# A nanobody against a Flavobacterium TonB C-terminal domain

The target is a TonB C-terminal domain-containing protein from Flavobacterium, and the sequence used may be only one domain of it. The binder is a nanobody (VHH) of 125 residues.

Target sequence: MRKLIQVVFLVFSIISFSQEKEKTVVVNDVQIIDLNSEIIPLTIVEQAPAFPNCKGIAIEKSQECFQTELMNHLKNNFRYPELAMEENIQGRFIAKFIIDENGTVIIQEIVGPNEAEILREEVKRIVLKLPKFEPAKHKGNIVKVKHSLPLTFKLQ

Starting nanobody: EVQLVESGGGLVEAGGSLRLSCVASGLTFRLPIMAWFRQVPGQEREFVSHIWVVDSDPYYADSVKGRFTISRDNAKNAMYLQMNELKPDDTAVYYCAATPTFSLGPRDPEDYDFWGQGTQVTVSS

The two are predicted to dock like this:
């Protein structure tokens, strides 16, 4: 038993190539491809997605430009819904979204209080108003990135 | 890691002026909102003022309106508080605070993630 395990372990010196498996999901004549694409956290990607105002900026400034323009987007678009104010509905939300290889925003999940649906819809609206981005790049490749955006609705 | 460092505190006579500074370091981006709080021993931290980086939009607590002016230097990630017409009631430790989390008009200490160690302001009669 031990000698057989040692022989198997020593024979595993062959360099093997890794081939990503393609998975295809077909739904009503629509083919959904690329289920094996890797999604990188936006905060660690080498070149962040670019807002229109960030195009052509140096790669090492891409993260700062993205975060600054994201805050501009939030300040310009954040509203406290009138019905939520009238009913004293408050909450903290995390918008989880992807920016894909085409620079398109895709909402994955909006985490927050279930009883605050009015506010959840406002978070969704704000995120879906994000522009089309120049896509992120990592190690010379265009990549999908994921981001978590915390938002708080608090009445003063 | 984000670090906030206050300076400019001291002793001043009533009616005098001081200018506080806060410099943020350890970031690759500008903090969207920075604020001043103050604390008298035995009391909770009191909101003084905050400012948005995007348009330098200031907001003040009623107790300091017209006497205090908040401003920013976005290139240095720095914030300032010009305090004029100081009163003995302005005596406190003044804290710089900042947050990357977005909310409208954050005025509670729990709304802020990063804090300086504070600078003492003492206003004598």
């Amino acid at each position: 038993m031990r000698k057989l395990i040692q022989v198997v372990f020593l024979v595993f010196s062959i360099i093997s190539f890794s081939q990503e498996k393609e998975k295809t999901v077909v739904v009503n004549d629509v083919q959904i491809i690329d289920l094996n694409s890797e999604i990188i956290p936006l905060t660690i990607v080498e070149q962040a997605p670019a807002f229109p105002n960030c195009k052509g900026i140096a790669i090492e400034k891409s993260q700062e430009c993205f975060q600054t323009e994201l805050m501009n987007h939030l300040k310009n678009n954040f509203r406290y819904p009138e019905l939520a104010m009238e009913e004293n509905i408050q909450g903290r939300f995390i918008a989880k979204f992807i920016i894909d290889e085409n620079g398109t925003v895709i909402i994955q999940e909006i985490v927050g209080p279930n009883e605050a649906e009015i506010l959840r819809e406002e978070v969704k609206r704000i995120v879906l108003k994000l522009p089309k981005f120049e896509p992120a790049k990592h190690k010379g490749n265009i990549v999908k990135v994921k981001h978590s955006l915390p938002l708080t609705f608090k009445l003063q | 890691e984000v670090q906030l460092v206050e300076s400019g505190g001291g002793l001043v006579e009533a009616g005098g002026s001081l200018r506080l500074s806060c410099v943020a370091s350890g970031l690759t981006f500008r903090l969207p909102i920075m604020a001043w709080f103050r604390q008298v021993p035995g009391q909770e931290r009191e909101f003084v003022s905050h400012i948005w980086v995007v348009d330098s939009d200031p907001y003040y607590a009623d107790s300091v309106k017209g006497r205090f002016t908040i401003s920013r230097d976005n290139a240095k990630n720095a914030m300032y508080l010009q305090m004029n017409e100081l009163k003995p009631d302005d005596t406190a430790v003044y804290y710089c605070a900042a947050t990357p989390t977005f909310s409208l008009g954050p005025r509670d200490p729990e709304d802020y993630d990063f804090w300086g160690q504070g600078t003492q302001v003492t206003v004598s009669s």

The site spans helical target residues (Q67, T68, M71, N72, L74, K75), strand residues (R92, P150, L151, T152) and loop residues (T43, F78, K154, Q156). Numbering is sequential along each chain and follows no antibody scheme.

None of these binders has been made or assayed; all structures and effects on binding are computed. Each step alters the working design, the best found so far. At first this is the starting nanobody, which cannot be placed on the target with confidence.

## Step 1: F102L

The substitution is F102L, in CDR3. Predicted outcome: loss of affinity.

Leucine keeps the position hydrophobic but gives up the broad, flat face of an aromatic ring. Neither version has a reliable pose, so the loss cannot be traced to a contact. F102 stays.

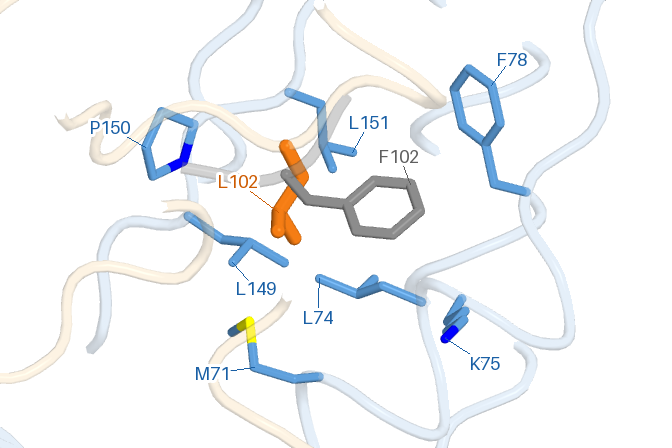
F102L near target M71, L74, K75, F78 and L151, with the old side chain gray, the new one orange and target residues blue. Here and below, any dashes link polar atoms that lie close in one sampled model; only those that persist from model to model count as bonds in the text.

## Step 2: V54Y/T101D

The binder is changed by V54Y/T101D. What follows for predicted binding is essentially no net effect.

CDR2 receives a large aromatic side chain and CDR3 a negative charge. Placement remains uncertain, and the two substitutions could be individually neutral or could offset each other. Neither is kept.

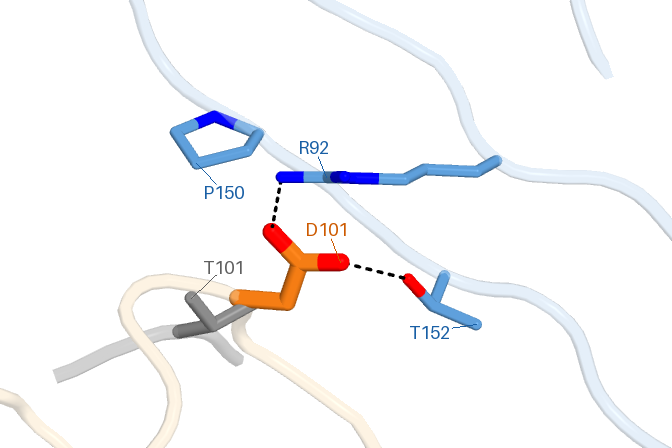
T101D with target R92, P150 and T152.

## Step 3: R107F/D111N

One would expect the R107F/D111N variant, compared with the working design, to bind the target more weakly.

CDR3 loses a positive and a negative charge, gaining a ring and a neutral amide. There are no dependable contacts to explain the result, and the pair is dropped.

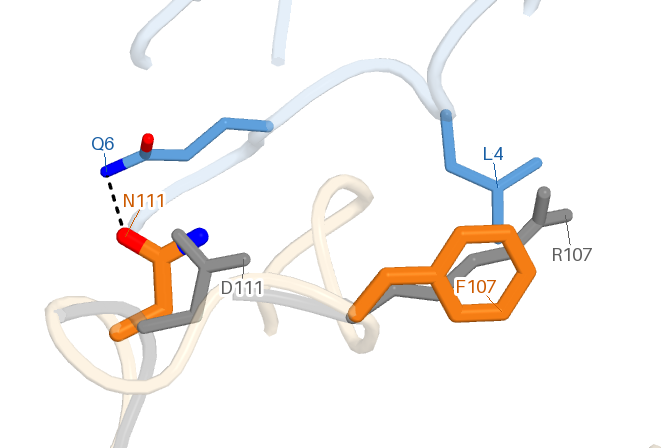
R107F/D111N with target L4 and Q6, the old binder laid onto the new pose.

## Step 4: D55Y/D111W

The substitutions are D55Y in CDR2 and D111W in CDR3. Predicted outcome: lower affinity.

Two small acidic side chains become bulky aromatics, and the pose stays unresolved. Either the lost charge or the added bulk could be responsible. Both aspartates remain in the working design.

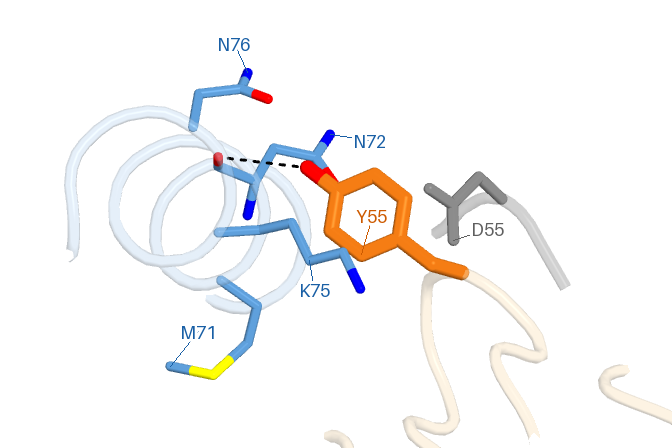
D55Y with target M71, N72, K75 and N76.

## Step 5: F102L/G105P

The binder is changed by F102L/G105P. What follows in the model is impaired binding.

Proline restricts the CDR3 backbone where glycine allowed it freedom, but no trustworthy pose emerges. F102L is already unfavorable alone, so this step says little about G105P. The variant is set aside.

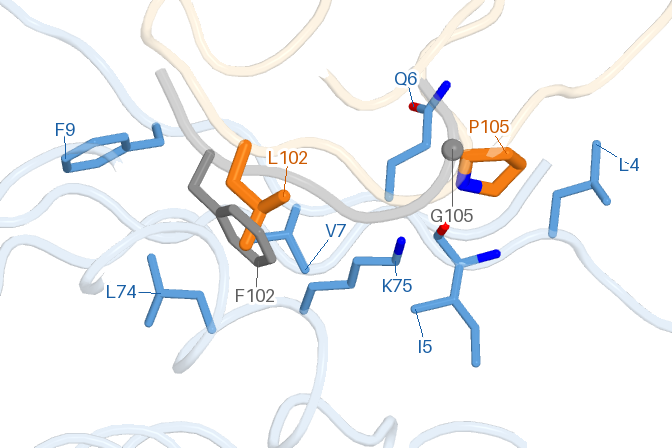
F102L/G105P with target L4, I5, Q6, V7, F9, L74 and K75, the old binder laid onto the new pose.

## Step 6: F29L/D111P

One would expect F29L/D111P to hold the target less tightly than the working design does.

CDR1 loses a ring, and CDR3 trades a carboxylate for proline. The contacts are again unknown. Every replacement of D111 so far accompanies a predicted loss, which hints that the acid matters, although each comes with a second substitution. The starting sequence stands.

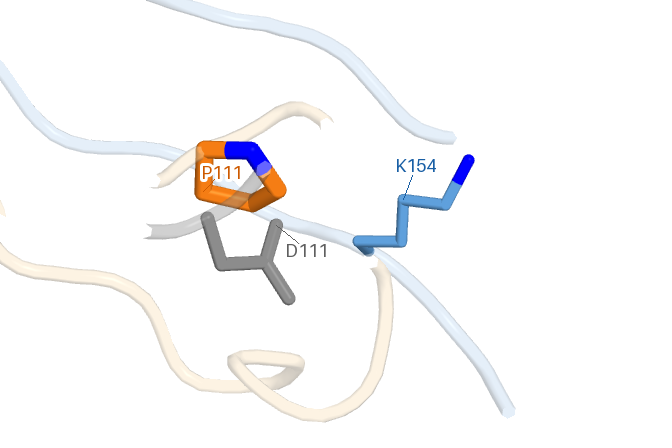
D111P with target K154.

## Step 7: S103N/R107N

The substitutions are S103N/R107N, both in CDR3. Predicted outcome: loss of affinity.

Asparagine can donate and accept hydrogen bonds, but it is larger than serine and lacks the reach and charge of arginine. With the binding mode undefined, the cause remains open. Neither substitution is retained.

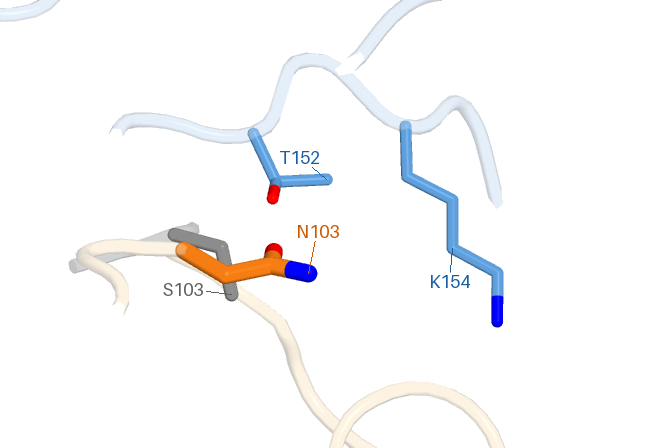
S103N with target T152 and K154.

## Step 8: V54N/F102L

The binder is changed by V54N/F102L. The computed consequence is weaker binding.

V54N makes a hydrophobic CDR2 position polar, and the complex remains poorly defined. As in step 5, F102L could account for the decline by itself. The working design is unchanged.

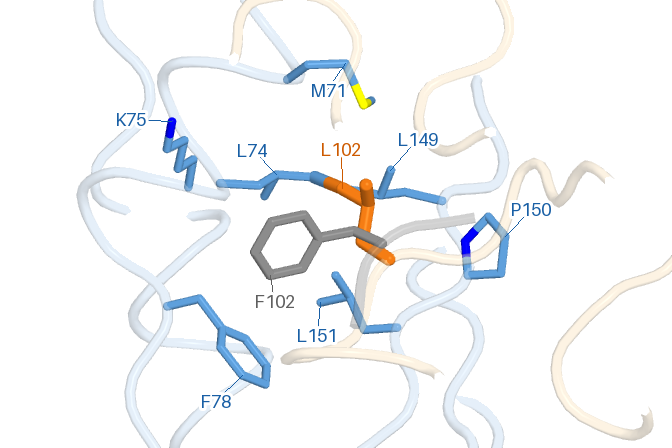
F102L with target M71, L74, K75, F78 and L151.

## Step 9: D57E

One would expect the D57E variant, compared with the working design, to bind the target far more tightly.

The nanobody now takes up a confident pose, in which E57 of CDR2 forms a salt bridge with target K75. Glutamate has the same charge as aspartate and one more methylene group. The likely inference is that the longer side chain brings the carboxylate within reach of the lysine, though the earlier geometry is too uncertain to confirm this. D57E is carried forward.

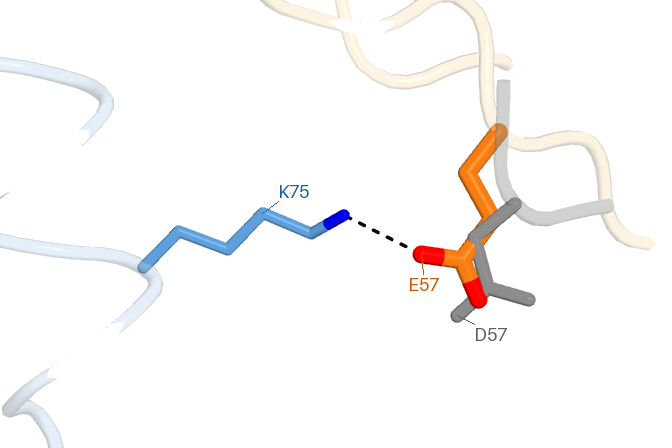
D57E with target K75.

## Step 10: P100F/F102I

The substitutions are P100F/F102I, in CDR3. Predicted outcome: a large loss of affinity.

In the working design, binder F102 rests against target L74, K75, F78 and L151, while its backbone hydrogen-bonds to the backbones of target P150 and T152. It thus ties the helix to the strand. I102 keeps L74, L151 and the bond to T152 and picks up M71, but loses K75, F78 and the bond to P150.

Binder P100 only grazes target P150, and F100 finds no stable partner at all. The neighboring binder T101 also stops packing against P150. The blame cannot be divided, but together with step 1 the result suggests that an aliphatic side chain at 102 fills this hydrophobic patch less well than a ring. The pair is discarded.

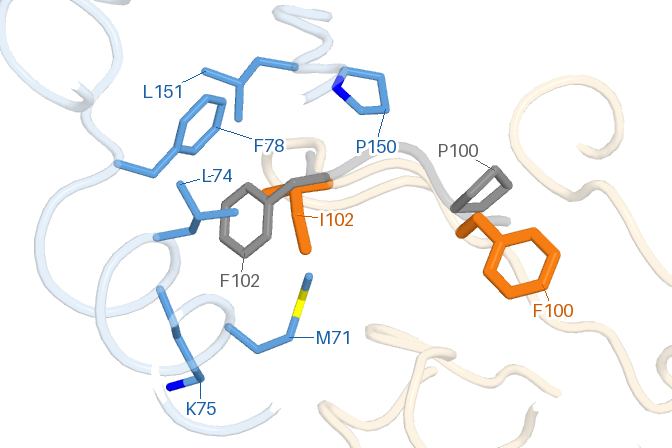
P100F/F102I with target M71, L74, K75, F78, P150 and L151.

## Step 11: P100Q/R107L

The binder is changed by P100Q/R107L. What follows for predicted binding is enhancement.

In CDR3, Q100 brushes target P150 as lightly as the proline did. R107 had only a marginal contact with target Q156, whereas L107 packs against target T152, whose methyl group suits a nonpolar partner. Binder T101 gives up packing on L151 but gains hydrogen bonds to the target backbone at P150, L151 and T152.

Removing the proline may let the loop settle along the strand, and removing the arginine may ease the approach to a surface bearing R92 and K154. Loss of that charge is no guarantee, since steps 3 and 7 also remove it, in other combinations. Neither substitution is tested alone, and both join the working design.

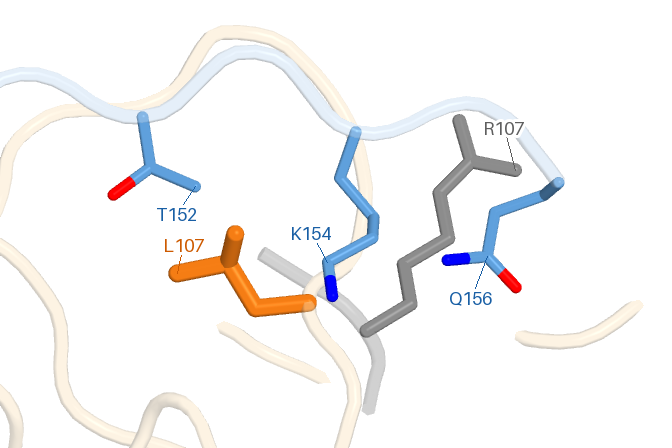
R107L with target T152, K154 and Q156, the old binder laid onto the new pose.

## Step 12: P32V/D55L

One would expect P32V/D55L to bind more tightly than the working design.

In CDR2, D55 packs against target K75 and forms a salt bridge with it. L55 forfeits the bridge but lies against both K75 and M71. Methionine and the hydrocarbon stem of lysine are good partners for leucine, and with E57 available to pair with K75, a second acid may be dispensable.

In CDR1, V32 makes only slight contact with M71, where P32 packed against it. Elsewhere, binder F29 gains packing on target T43, and binder S103 loses its packing on T152. The predicted gain belongs to the pair, and both are carried forward.

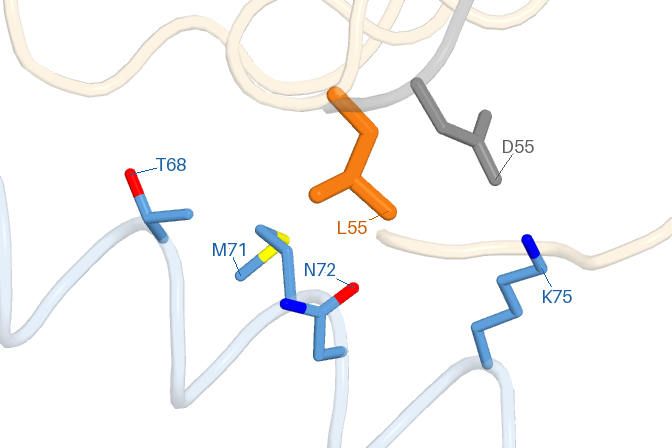
D55L with target T68, M71, N72 and K75.

## Step 13: T99Q

The substitution is T99Q, near the start of CDR3. Predicted outcome: a large loss of affinity.

T99 makes only glancing contact with target R92, yet with glutamine in its place the confident pose disappears. So slight a contact does not explain the result. The short, branched threonine may support the shape of the loop in a way that a longer, flexible side chain cannot. T99 stays.

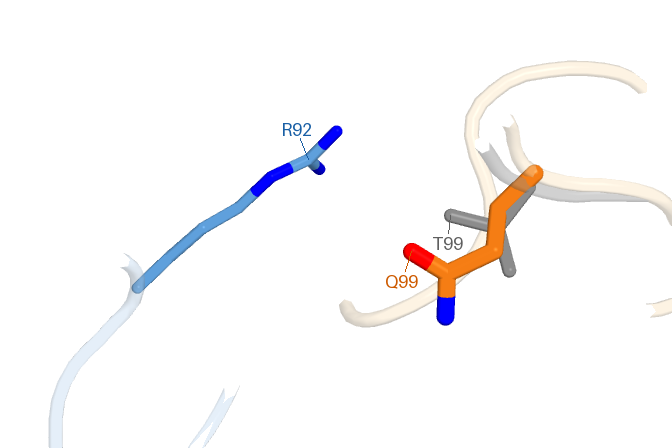
T99Q with target R92, the variant laid onto the earlier design's pose.

## Step 14: P106I

The binder is changed by P106I. What follows for modelled binding is little or no net effect.

P106 in CDR3 packs against target Q156 and hydrogen-bonds to it through the binder backbone. I106 keeps the bond and loses the packing. Binder S103 regains contact with target T152, while E57 no longer packs on K75. These shifts appear to balance, and a backbone bond need not depend on the side chain. The working design keeps proline.

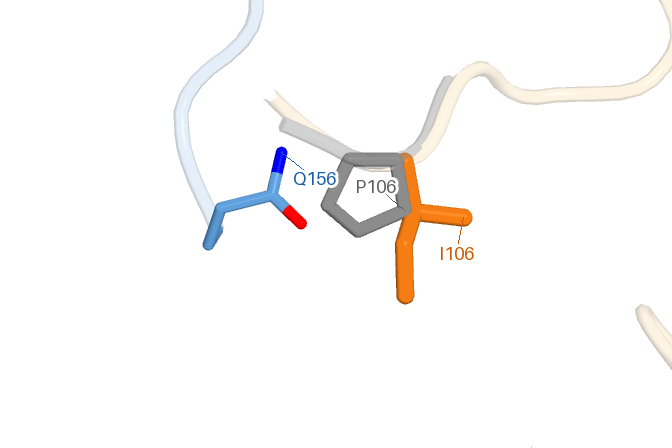
P106I with target Q156.

## Step 15: F29H/L104F

One would expect the F29H/L104F variant, compared with the working design, to bind the target far more weakly.

Before the change, F29 in CDR1 packs against target T43, and L104 in CDR3 against target F78. Afterward the binder can no longer be placed reliably. Histidine is more polar than the ring it replaces, and phenylalanine may be too bulky beside F78, but the two effects cannot be separated. Neither substitution is kept.

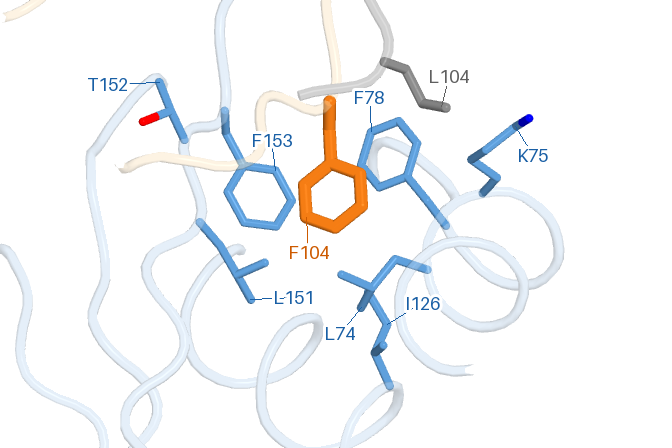
L104F with target L74, K75, F78, I126, L151, T152 and F153.

## What this target wants from a binder

The best design comes from step 12 and carries P32V/D55L/D57E/P100Q/R107L. It has a confidently modelled interface and is predicted to bind far better than the starting nanobody.

Final nanobody: EVQLVESGGGLVEAGGSLRLSCVASGLTFRLVIMAWFRQVPGQEREFVSHIWVVLSEPYYADSVKGRFTISRDNAKNAMYLQMNELKPDDTAVYYCAATQTFSLGPLDPEDYDFWGQGTQVTVSS

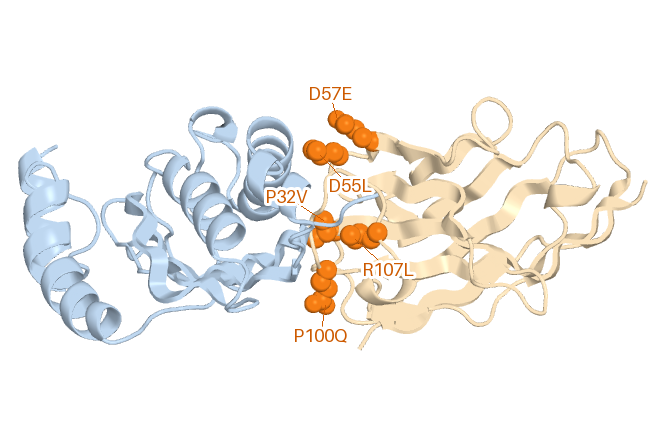
The whole final complex, with the target pale blue, the binder pale orange and side chains that differ from the start as orange spheres.

The predictions favor a CDR3 that pairs with the target strand at P150 to T152, through the backbone of binder F102 and the small hydroxyl-bearing side chain of T101. They favor an aromatic ring at 102 against target L74, K75, F78 and L151. Nonpolar binder residues surround this core: L104 on F78, L107 on T152, L55 on M71 and K75, V54 on T68, and F29 on T43.

The target's basic residues are met by acids. Binder E57 pairs with K75, and glutamate there is the one substitution shown alone to give a large predicted gain. Binder D108, E110 and D111 pair with K154, and D113 with R92. Position 106 accepts either proline or isoleucine.

The predictions argue against leucine at 102 and glutamine at 99. On the weaker evidence of paired substitutions, they also discourage replacing D111, combining phenylalanine at 100 with isoleucine at 102, and combining histidine at 29 with phenylalanine at 104.